Researcher: The target is a Rieske domain-containing protein from Apibacter, or possibly one domain of it, and the binder is an antibody Fv.

Target sequence: MIKKNINLFLFFLIFSLFTHCTNGDKTISCFPNTSINVALDLGLPSNQNLASINGYVYVPAGPLSGTRGLIVINTSQGFVAYDRNAPHICPSESSTLEVVDDFYILCPDDGAQWLFNGQPIGDKAAGRPPKSYPAQLIGNMVYINYN

Starting design: VH: EVQLVESGGGLIQPGGSLRLSCVVSGFTFSSNGISWIRQAPGKGLEWVSVITRDGSTHYADSVKGRFTISRDSSQNTLYLQMNSLRAEDTAVYYCARDKRYLDAWGQGTLVTVSS VL: DIQMTQSPSPLSASVGDRVTITCQASQDIYRLLNWYQQKPGKAPKLLIHDASRLQAGVPSRFSGSGSGTDFTFTISSLQPEDIATYYCQQNVDWRETFGGGTKVEIK

Modelled complex:
């Protein structure tokens, strides 16, 4: 009984610590919850920038591309896709993320910034990376799927 | 034309309170953050506080809990309420438009805290 | 806080000289460094933002470079009207910090 109660107590302590440390989605509570289903053909002129490392395109807003669209980047580590809604403040036109100088992701509202790998620059984003979606190159197509 | 005009500076005793104003024109609070920057006589620049476009506020450690930044968008006016003033708060206080860099500055208002 | 160290301070040079001011950050600030000019009795004026981006209306003799922790501000040919104190500034964190300033004087 005592040994069983100690194990249950440690389980609750460990579980409490893990629930406080879960970072599966670091976005603010007003962040839109949308399904993503996008396919980008690298052979199209509109996607030409994705052929180069650190090249990017914007995907327009739509029912399956987020309420403010996506940023898709060809990084040296592979393709990444970010929601253009900021992770740390409520969605608006002024908080819609953009690429600056082919180098950073910027929130125009407050000046929060991130590297292309999603790492926050400084403390303005409160440690919250942009919301990312799985992106996979298959043949000449980049597929971005999230449900 | 972008303009920022500070006012409300003066001589005050230690422990006193003072409110600075910054009247802005040529831009809106919804389009830019605004910072207070101060400069003690013969010294360098020191950031004091910022209010962002969405109204969030941030402060230097040296003034946190004593100073309050606020704005009245209907009057295009930024305020800095300074309480529990100390001699080390003596400075010229500037307001500046903040776009990750300070691209427009007022001419400053002098605050002197001495007994 | 991110500490910004400027050198030299002060600096004396002749008209026409190339002047170089350095700024060192205590941690990586990427290219997020700004340069300001303050003439005696005046408010500061932005010259350069994001290490090397010249503000509109600023003469082309002013330039900046660097990334990471080490930054350089250059006046290619010093003019009499360039007598001022120059400050670097980071705006990576909410708590912005300035260098200590470099006062430039004509010999």
């Amino acid at each position: 009984m005592i040994k069983k109660n100690i194990n249950l107590f440690l389980f609750f302590l460990i579980f409490s610590l893990f629930t406080h440390c879960t970072n599966g989605d670091k976005t603010i509570s007003c962040f839109p919850n949308t399904s993503i289903n996008v396919a980008l053909d690298l052979g199209l002129p509109s996607n030409q920038n994705l052929a180069s490392i650190n090249g990017y395109v914007y995907v327009p807003a739509g029912p399956l591309s987020g309420t403010r669209g996506l940023i898709v980047i060809n990084t040296s580590q592979g393709f990444v896709a970010y929601d253009r809604n900021a992770p740390h403040i409520c969605p608006s036109e002024s908080s819609t993320l953009e690429v600056v100088d082919d180098f950073y992701i910027l929130c125009p509202d407050d000046g929060a910034q991130w590297l292309f790998n999603g790492q926050p620059i400084g403390d303005k984003a409160a440690g919250r990376p942009p919301k990312s979606y799985p992106a996979q190159l298959i043949g000449n197509m980049v597929y971005i799927n999230y449900n | 034309e972008v303009q920022l005009v500070e006012s409300g500076g003066g001589l005050i005793q230690p422990g006193g309170s003072l409110r600075l104003s910054c009247v802005v024109s040529g831009f809106t609070f919804s389009s830019n953050g605004i910072s207070w920057i101060r400069q003690a006589p013969g010294k360098g620049l020191e950031w004091v506080s910022v209010i962002t476009r969405d109204g969030s506020t941030h402060y230097a450690d040296s003034v946190k809990g004593r100073f309050t930044i606020s704005r009245d968008s209907s009057q295009n006016t930024l305020y800095l309420q300074m309480n529990s003033l100390r001699a080390e708060d003596t400075a010229v206080y500037y307001c500046a438009r903040d776009k990750r860099y300070l691209d427009a500055w007022g001419q400053g208002t002098l605050v002197t805290v001495s007994s | 806080d991110i500490q910004m160290t400027q050198s030299p301070s002060p600096l004396s040079a002749s008209v026409g000289d190339r002047v170089t001011i350095t700024c060192q950050a205590s941690q990586d600030i990427y290219r997020l460094l700004n340069w300001y000019q303050q003439k005696p009795g005046k408010a500061p004026k932005l010259l350069i933002h994001d290490a090397s981006r010249l503000q509109a209306g600023v003469p082309s003799r002013f330039s900046g470079s660097g990334s990471g922790t080490d930054f350089t501000f250059t006046i290619s040919s010093l003019q009499p009207e360039d007598i001022a104190t120059y400050y670097c500034q980071q705006n990576v964190d909410w708590r912005e910090t300035f260098g200590g300033g470099t006062k430039v004087e004509i010999k």

What is the site like?

Modeller: It spans strands and loops in the target's C-terminal half. Structures and outcomes are all computed, with each effect judged from a prediction rather than measured in a lab. Numbering is sequential along each chain, not an antibody scheme, and residues without a heavy-chain or light-chain label are the target's.

Researcher: The first mutant pairs heavy-chain p.Arg100Tyr with light-chain p.Trp94Tyr. In CDR-H3, the arginine rests on Leu106 and Gly111 and hydrogen-bonds to Gln113. In CDR-L3, the tryptophan lies against Asp110, Asp123 and Lys124. What happens?

Modeller: The modelled interface deteriorates sharply. No reliable binding arrangement emerges, so there are no contacts to explain why. The starting sequence remains the working design.

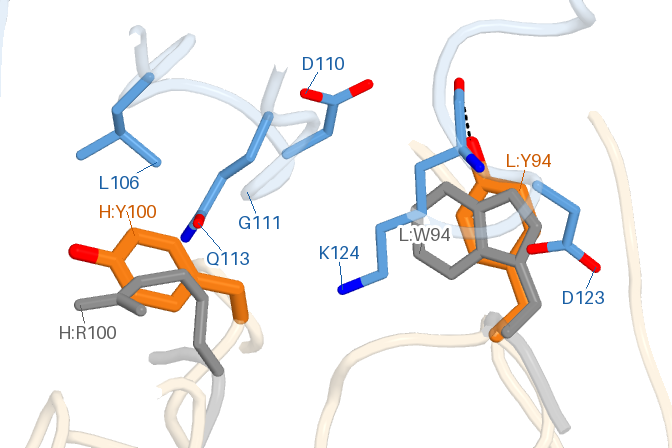
Heavy-chain p.Arg100Tyr and light-chain p.Trp94Tyr with Leu106, Gln113 and Asp123, showing old side chains in gray, new in orange and target residues in blue. Here and below, any dashes link polar atoms that lie close in one sampled model; the text follows the consensus of the predictions, so the two can differ.

Researcher: And heavy-chain p.Arg100Tyr with light-chain p.Leu32Ile? That CDR-L1 leucine touches Tyr104 and Gln113.

Modeller: It is far inferior by the score, again without a dependable pose. Isoleucine branches nearer the backbone and might fit less well, but either edit could be responsible.

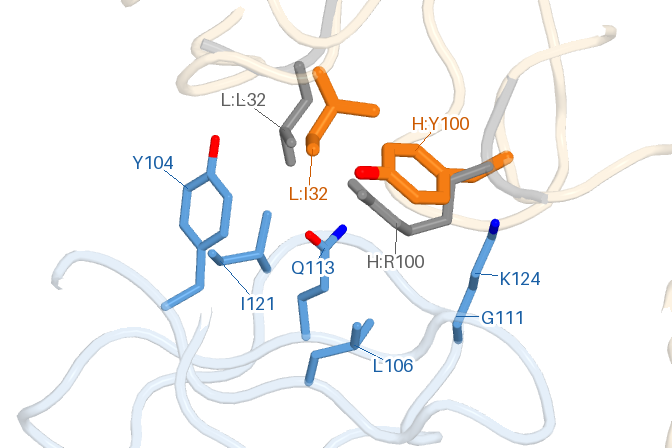
Heavy-chain p.Arg100Tyr and light-chain p.Leu32Ile overlaid on the earlier pose, with Tyr104, Leu106 and Gln113.

Researcher: What about heavy-chain p.Arg100Tyr with heavy-chain p.Ser56Arg? The serine, in CDR-H2, has no lasting target contact.

Modeller: The modelled interface improves, and this becomes the working design. Heavy-chain Arg56 forms a salt bridge with Asp110, while heavy-chain Tyr100 covers Leu106 and Gly111 without the Gln113 bond. The new charge pair plausibly anchors the loop, though its share isn't isolated.

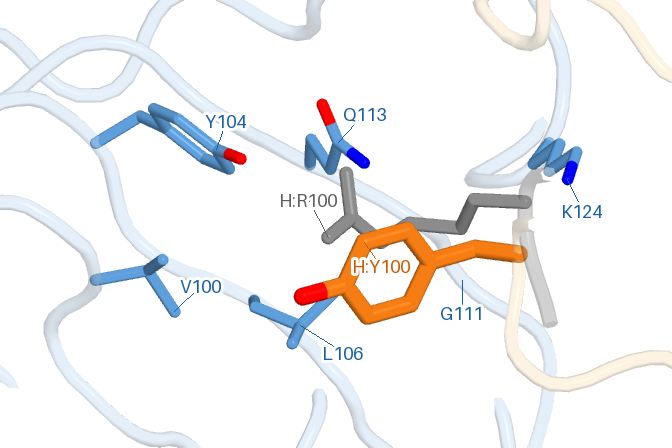
Heavy-chain p.Arg100Tyr with Leu106, Gly111 and Gln113.

Researcher: Take light-chain p.Tyr30Lys and p.Trp94Tyr. The CDR-L1 tyrosine sits against Phe103, Leu115 and Ile121, and the tryptophan keeps its earlier partners.

Modeller: The pair is expected to reduce affinity greatly, and the pose becomes uncertain. A charged lysine may be a poor substitute for a ring on that hydrophobic patch.

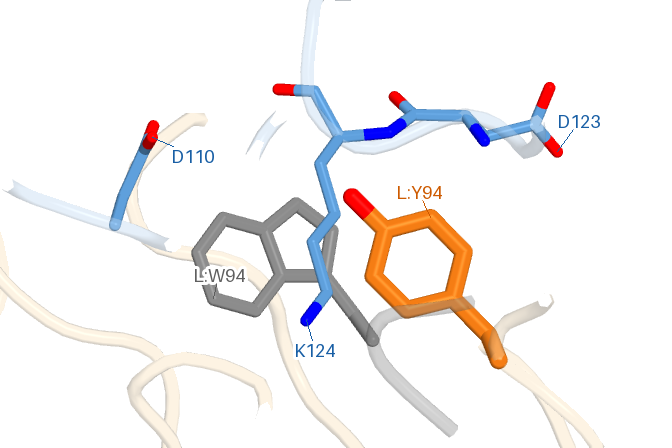
Light-chain p.Trp94Tyr with Asp110, Asp123 and Lys124.

Researcher: In CDR-L3, consider light-chain p.Asn91Thr and p.Asp93Asn. The asparagine only grazes Lys124. The aspartate hydrogen-bonds to the backbone of Asp123, close to its negative side chain.

Modeller: This mutant is superior by the score, and both edits carry forward. Light-chain Thr91 hydrogen-bonds to Lys124 through its backbone. Light-chain Asn93 keeps the Asp123 bond without the charge, probably relieving repulsion. Elsewhere, heavy-chain Tyr100 gains Pro108 and Asp110, and light-chain Tyr30 trades Leu115 for Tyr104.

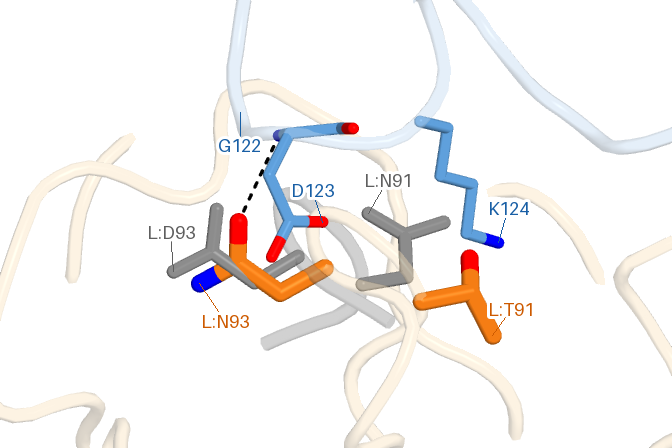
Light-chain p.Asp93Asn and p.Asn91Thr with Gly122, Asp123 and Lys124.

Researcher: How do heavy-chain p.Arg56Gly and p.Tyr100Arg fare? The arginine pairs with Asp110, and the tyrosine spans Leu106, Pro108, Asp110 and Gly111.

Modeller: They are expected to reduce affinity. Glycine makes no stable contact, and heavy-chain Arg100 retains only Leu106 and Gly111. Both positions let go of Asp110, a likely cause.

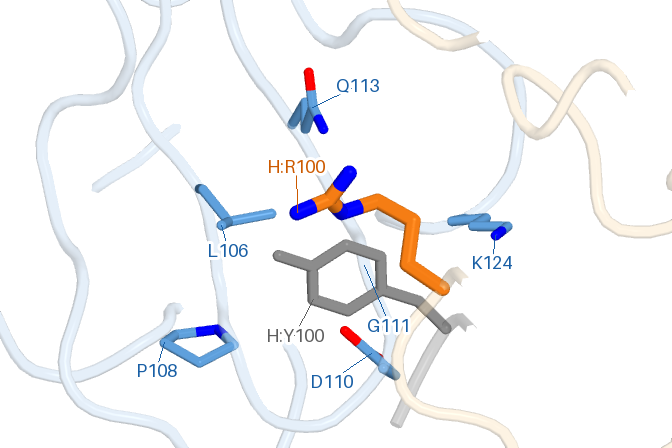
Heavy-chain p.Tyr100Arg with Leu106, Pro108, Asp110 and Gly111.

Researcher: Suppose heavy-chain p.Tyr100Asp replaces that same tyrosine, alongside light-chain p.Tyr30Trp, where the existing ring touches Tyr104 and Ile121?

Modeller: The modelled interface deteriorates severely, leaving no trustworthy pose. Aspartate would bring negative charge near Asp110, and tryptophan may be too bulky, but both are inferences.

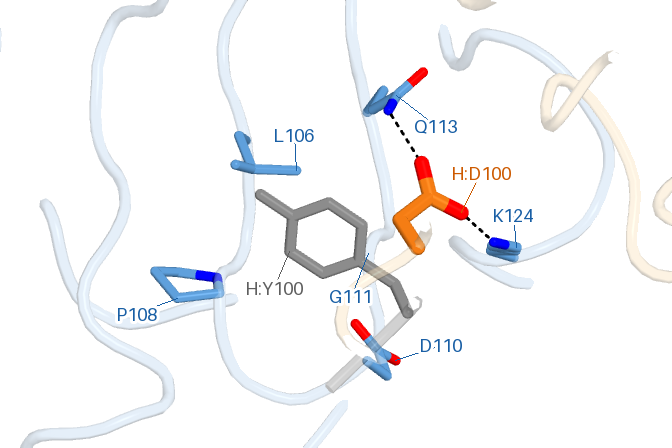
Heavy-chain p.Tyr100Asp with Leu106, Pro108, Asp110 and Gly111.

Researcher: Now heavy-chain p.Arg53Tyr with light-chain p.Glu96Phe. The CDR-H2 arginine pairs with Asp109 and hydrogen-bonds to the Cys90 backbone. The CDR-L3 glutamate pairs with Lys124.

Modeller: By the score, that is inferior. Heavy-chain Tyr53 leans on Ile89 and Asp109, and light-chain Phe96 finds no consistent partner. Light-chain Thr91 adds a hydrogen bond to Lys124, apparently too little to offset the lost polar contacts.

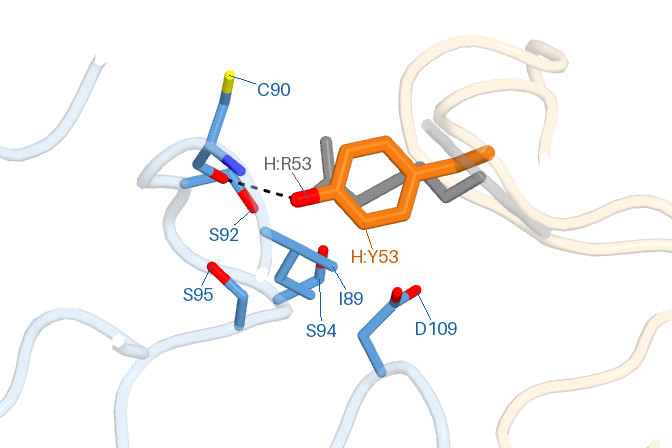
Heavy-chain p.Arg53Tyr with Ile89, Cys90 and Asp109.

Researcher: Another mutant combines heavy-chain p.Ser31Pro and p.Arg56Lys with light-chain p.Tyr30Arg and p.Arg31Tyr. The CDR-H1 serine has no regular partner, heavy-chain Arg56 pairs with Asp110, light-chain Tyr30 touches Tyr104 and Ile121, and light-chain Arg31 pairs with Asp101.

Modeller: A large reduction in affinity is expected, and no credible pose appears. Removing a ring from Ile121 and a positive charge from Asp101 could both hurt, but the edits can't be separated.

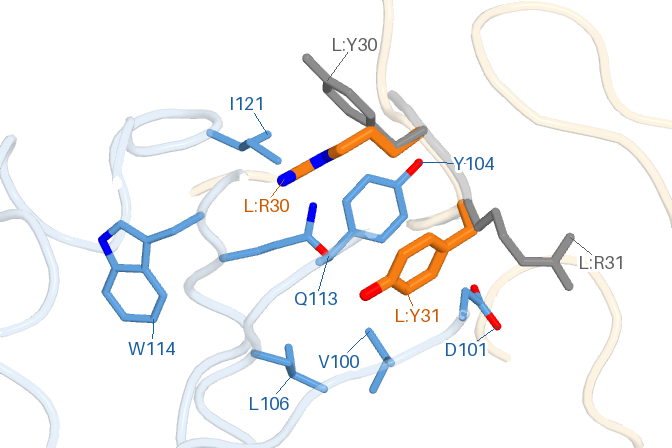
Light-chain p.Tyr30Arg and p.Arg31Tyr overlaid on the earlier pose, with Asp101, Tyr104 and Ile121.

Researcher: What of heavy-chain p.Asp98Lys and p.Tyr100His, both in CDR-H3? The aspartate has no persistent contact, and the tyrosine still covers Leu106, Pro108, Asp110 and Gly111.

Modeller: The modelled interface is essentially unchanged, so the working design stays. Heavy-chain His100 touches Gly111 and hydrogen-bonds to the Pro108 backbone, perhaps compensating for reduced packing. Heavy-chain Lys98 sits near the similarly charged Lys124, without an evident net cost.

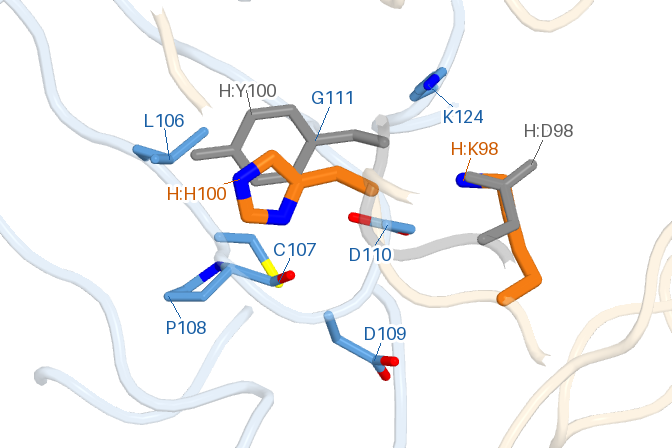
Heavy-chain p.Tyr100His and p.Asp98Lys with Pro108, Gly111 and Lys124.

Researcher: And heavy-chain p.Arg56His with light-chain p.Trp94Asn? The arginine bridges to Asp110, while the tryptophan contacts Asp110, Asp123 and Lys124.

Modeller: The result is much inferior by the score, with no convincing pose. Histidine is shorter and mostly neutral, and asparagine offers little surface, so both holds on this acidic region may weaken.

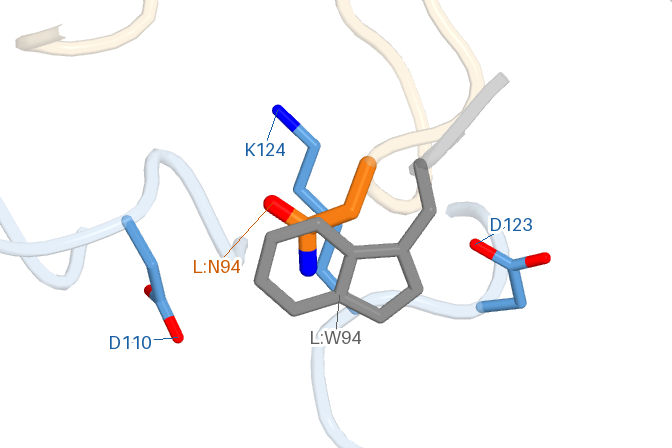
Light-chain p.Trp94Asn overlaid on the earlier pose, with Asp110, Asp123 and Lys124.

Researcher: Consider heavy-chain p.Thr52Tyr, p.Arg53Ser and p.Asp98Ser with light-chain p.Trp94Tyr. The CDR-H2 threonine and the aspartate lack stable contacts. The arginine engages Asp109 and Cys90, and the tryptophan Asp110, Asp123 and Lys124.

Modeller: Together they are expected to enhance affinity, and all join the working design. Heavy-chain Tyr52 settles against Asp110, heavy-chain Ser53 hydrogen-bonds to Asp109, and heavy-chain Ser98 brushes Asp109. Light-chain Tyr94 keeps its backbone bond to Asp123 and adds a bond to the Lys124 backbone. It fared badly in earlier combinations, so context seems important. Perhaps heavy-chain Tyr52 takes over the tryptophan's contact with Asp110.

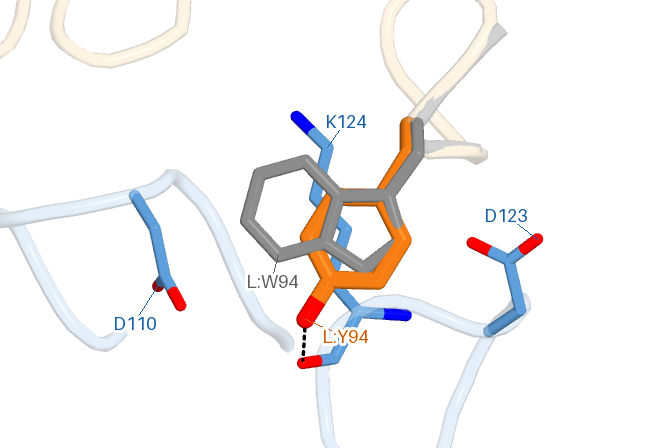
Light-chain p.Trp94Tyr with Asp110, Asp123 and Lys124.

Researcher: How about light-chain p.Val92Leu and p.Tyr94Arg? The CDR-L3 valine touches Ile121, and the tyrosine lies along Asp123 and Lys124.

Modeller: Predicted affinity stays about level, and neither edit is kept. The leucine reaches Gly122 as well as Ile121. The arginine gains a salt bridge to Asp123 but lacks the bond to the Lys124 backbone, possibly an even trade.

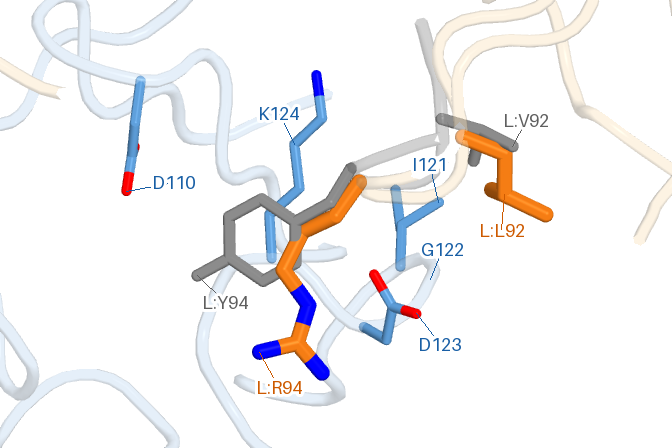
Light-chain p.Tyr94Arg and p.Val92Leu with Ile121, Gly122, Asp123 and Lys124.

Researcher: And light-chain p.Tyr94His, replacing that same tyrosine, with light-chain p.Arg53Tyr? This CDR-L2 arginine pairs with Asp101.

Modeller: The modelled interface deteriorates markedly. Light-chain Tyr53 merely rests on Asp101, and light-chain His94 touches only Lys124. Light-chain Arg31 also loses its Asp101 salt bridge, and light-chain Asn93 its Asp123 bond. Both acidic anchors seem to loosen, despite some added CDR-H2 contacts.

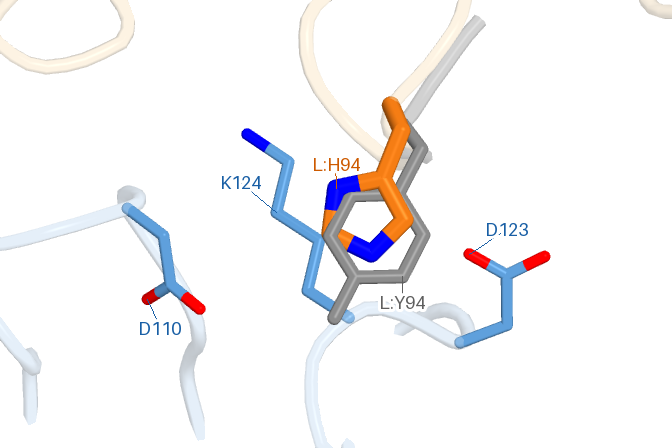
Light-chain p.Tyr94His with Asp110, Asp123 and Lys124.

Researcher: What about heavy-chain p.Ser53Arg and p.Arg56Ser with light-chain p.Leu32Ile and p.Thr91Asn? Beforehand, the serine bonds to Asp109, the arginine pairs with Asp110, the leucine touches Gln113, and the threonine's backbone bonds to Lys124.

Modeller: That mutant is far inferior by the score. Heavy-chain Arg53 engages Asp109 and Ser94, light-chain Ile32 keeps Gln113, and light-chain Asn91 still bonds to Lys124. However, heavy-chain Ser56 has no firm contact, and light-chain Glu96 loses Lys124. Those missing salt bridges may outweigh the gains.

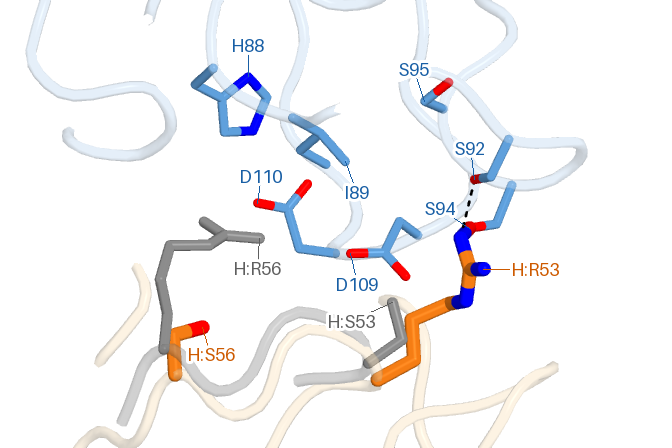
Heavy-chain p.Ser53Arg and p.Arg56Ser with Ser94, Asp109 and Asp110.

Researcher: Which design comes out best overall?

Modeller: The working design, carrying heavy-chain p.Thr52Tyr, p.Arg53Ser, p.Ser56Arg, p.Asp98Ser and p.Arg100Tyr, plus light-chain p.Asn91Thr, p.Asp93Asn and p.Trp94Tyr. Its interface is confidently predicted and far superior to the start by the score.

Final design: VH: EVQLVESGGGLIQPGGSLRLSCVVSGFTFSSNGISWIRQAPGKGLEWVSVIYSDGRTHYADSVKGRFTISRDSSQNTLYLQMNSLRAEDTAVYYCARSKYYLDAWGQGTLVTVSS VL: DIQMTQSPSPLSASVGDRVTITCQASQDIYRLLNWYQQKPGKAPKLLIHDASRLQAGVPSRFSGSGSGTDFTFTISSLQPEDIATYYCQQTVNYRETFGGGTKVEIK

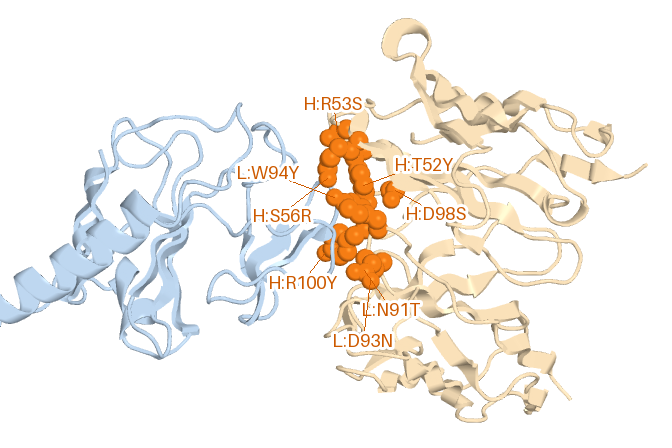
The whole final complex, with the target pale blue, the binder pale orange and side chains that differ from the start as orange spheres.

Researcher: So what does this target want from a binder?

Modeller: Edits always come in groups, so individual preferences are inferred. The predictions favor complementary charges: heavy-chain Arg56 for Asp110, light-chain Arg31 and Arg53 for Asp101, and light-chain Glu96 for Lys124. They favor rings at heavy-chain 52 against Asp110, heavy-chain 100 over Leu106 and Gly111, and light-chain 30 on Tyr104 and Ile121, where tyrosine fares best.

Neutral hydrogen-bonding residues suit heavy-chain 53 beside Asp109 and light-chain 91 and 93 along Lys124 and Asp123. Light-chain 94 appears to need a large side chain, with tyrosine, tryptophan or arginine accommodated depending on context.

The predictions argue against negative charge facing Asp110 or Asp123, charged residues at light-chain 30, and asparagine or histidine at light-chain 94. They also discourage replacing heavy-chain Arg56, since every mutant that does so is predicted to bind less well.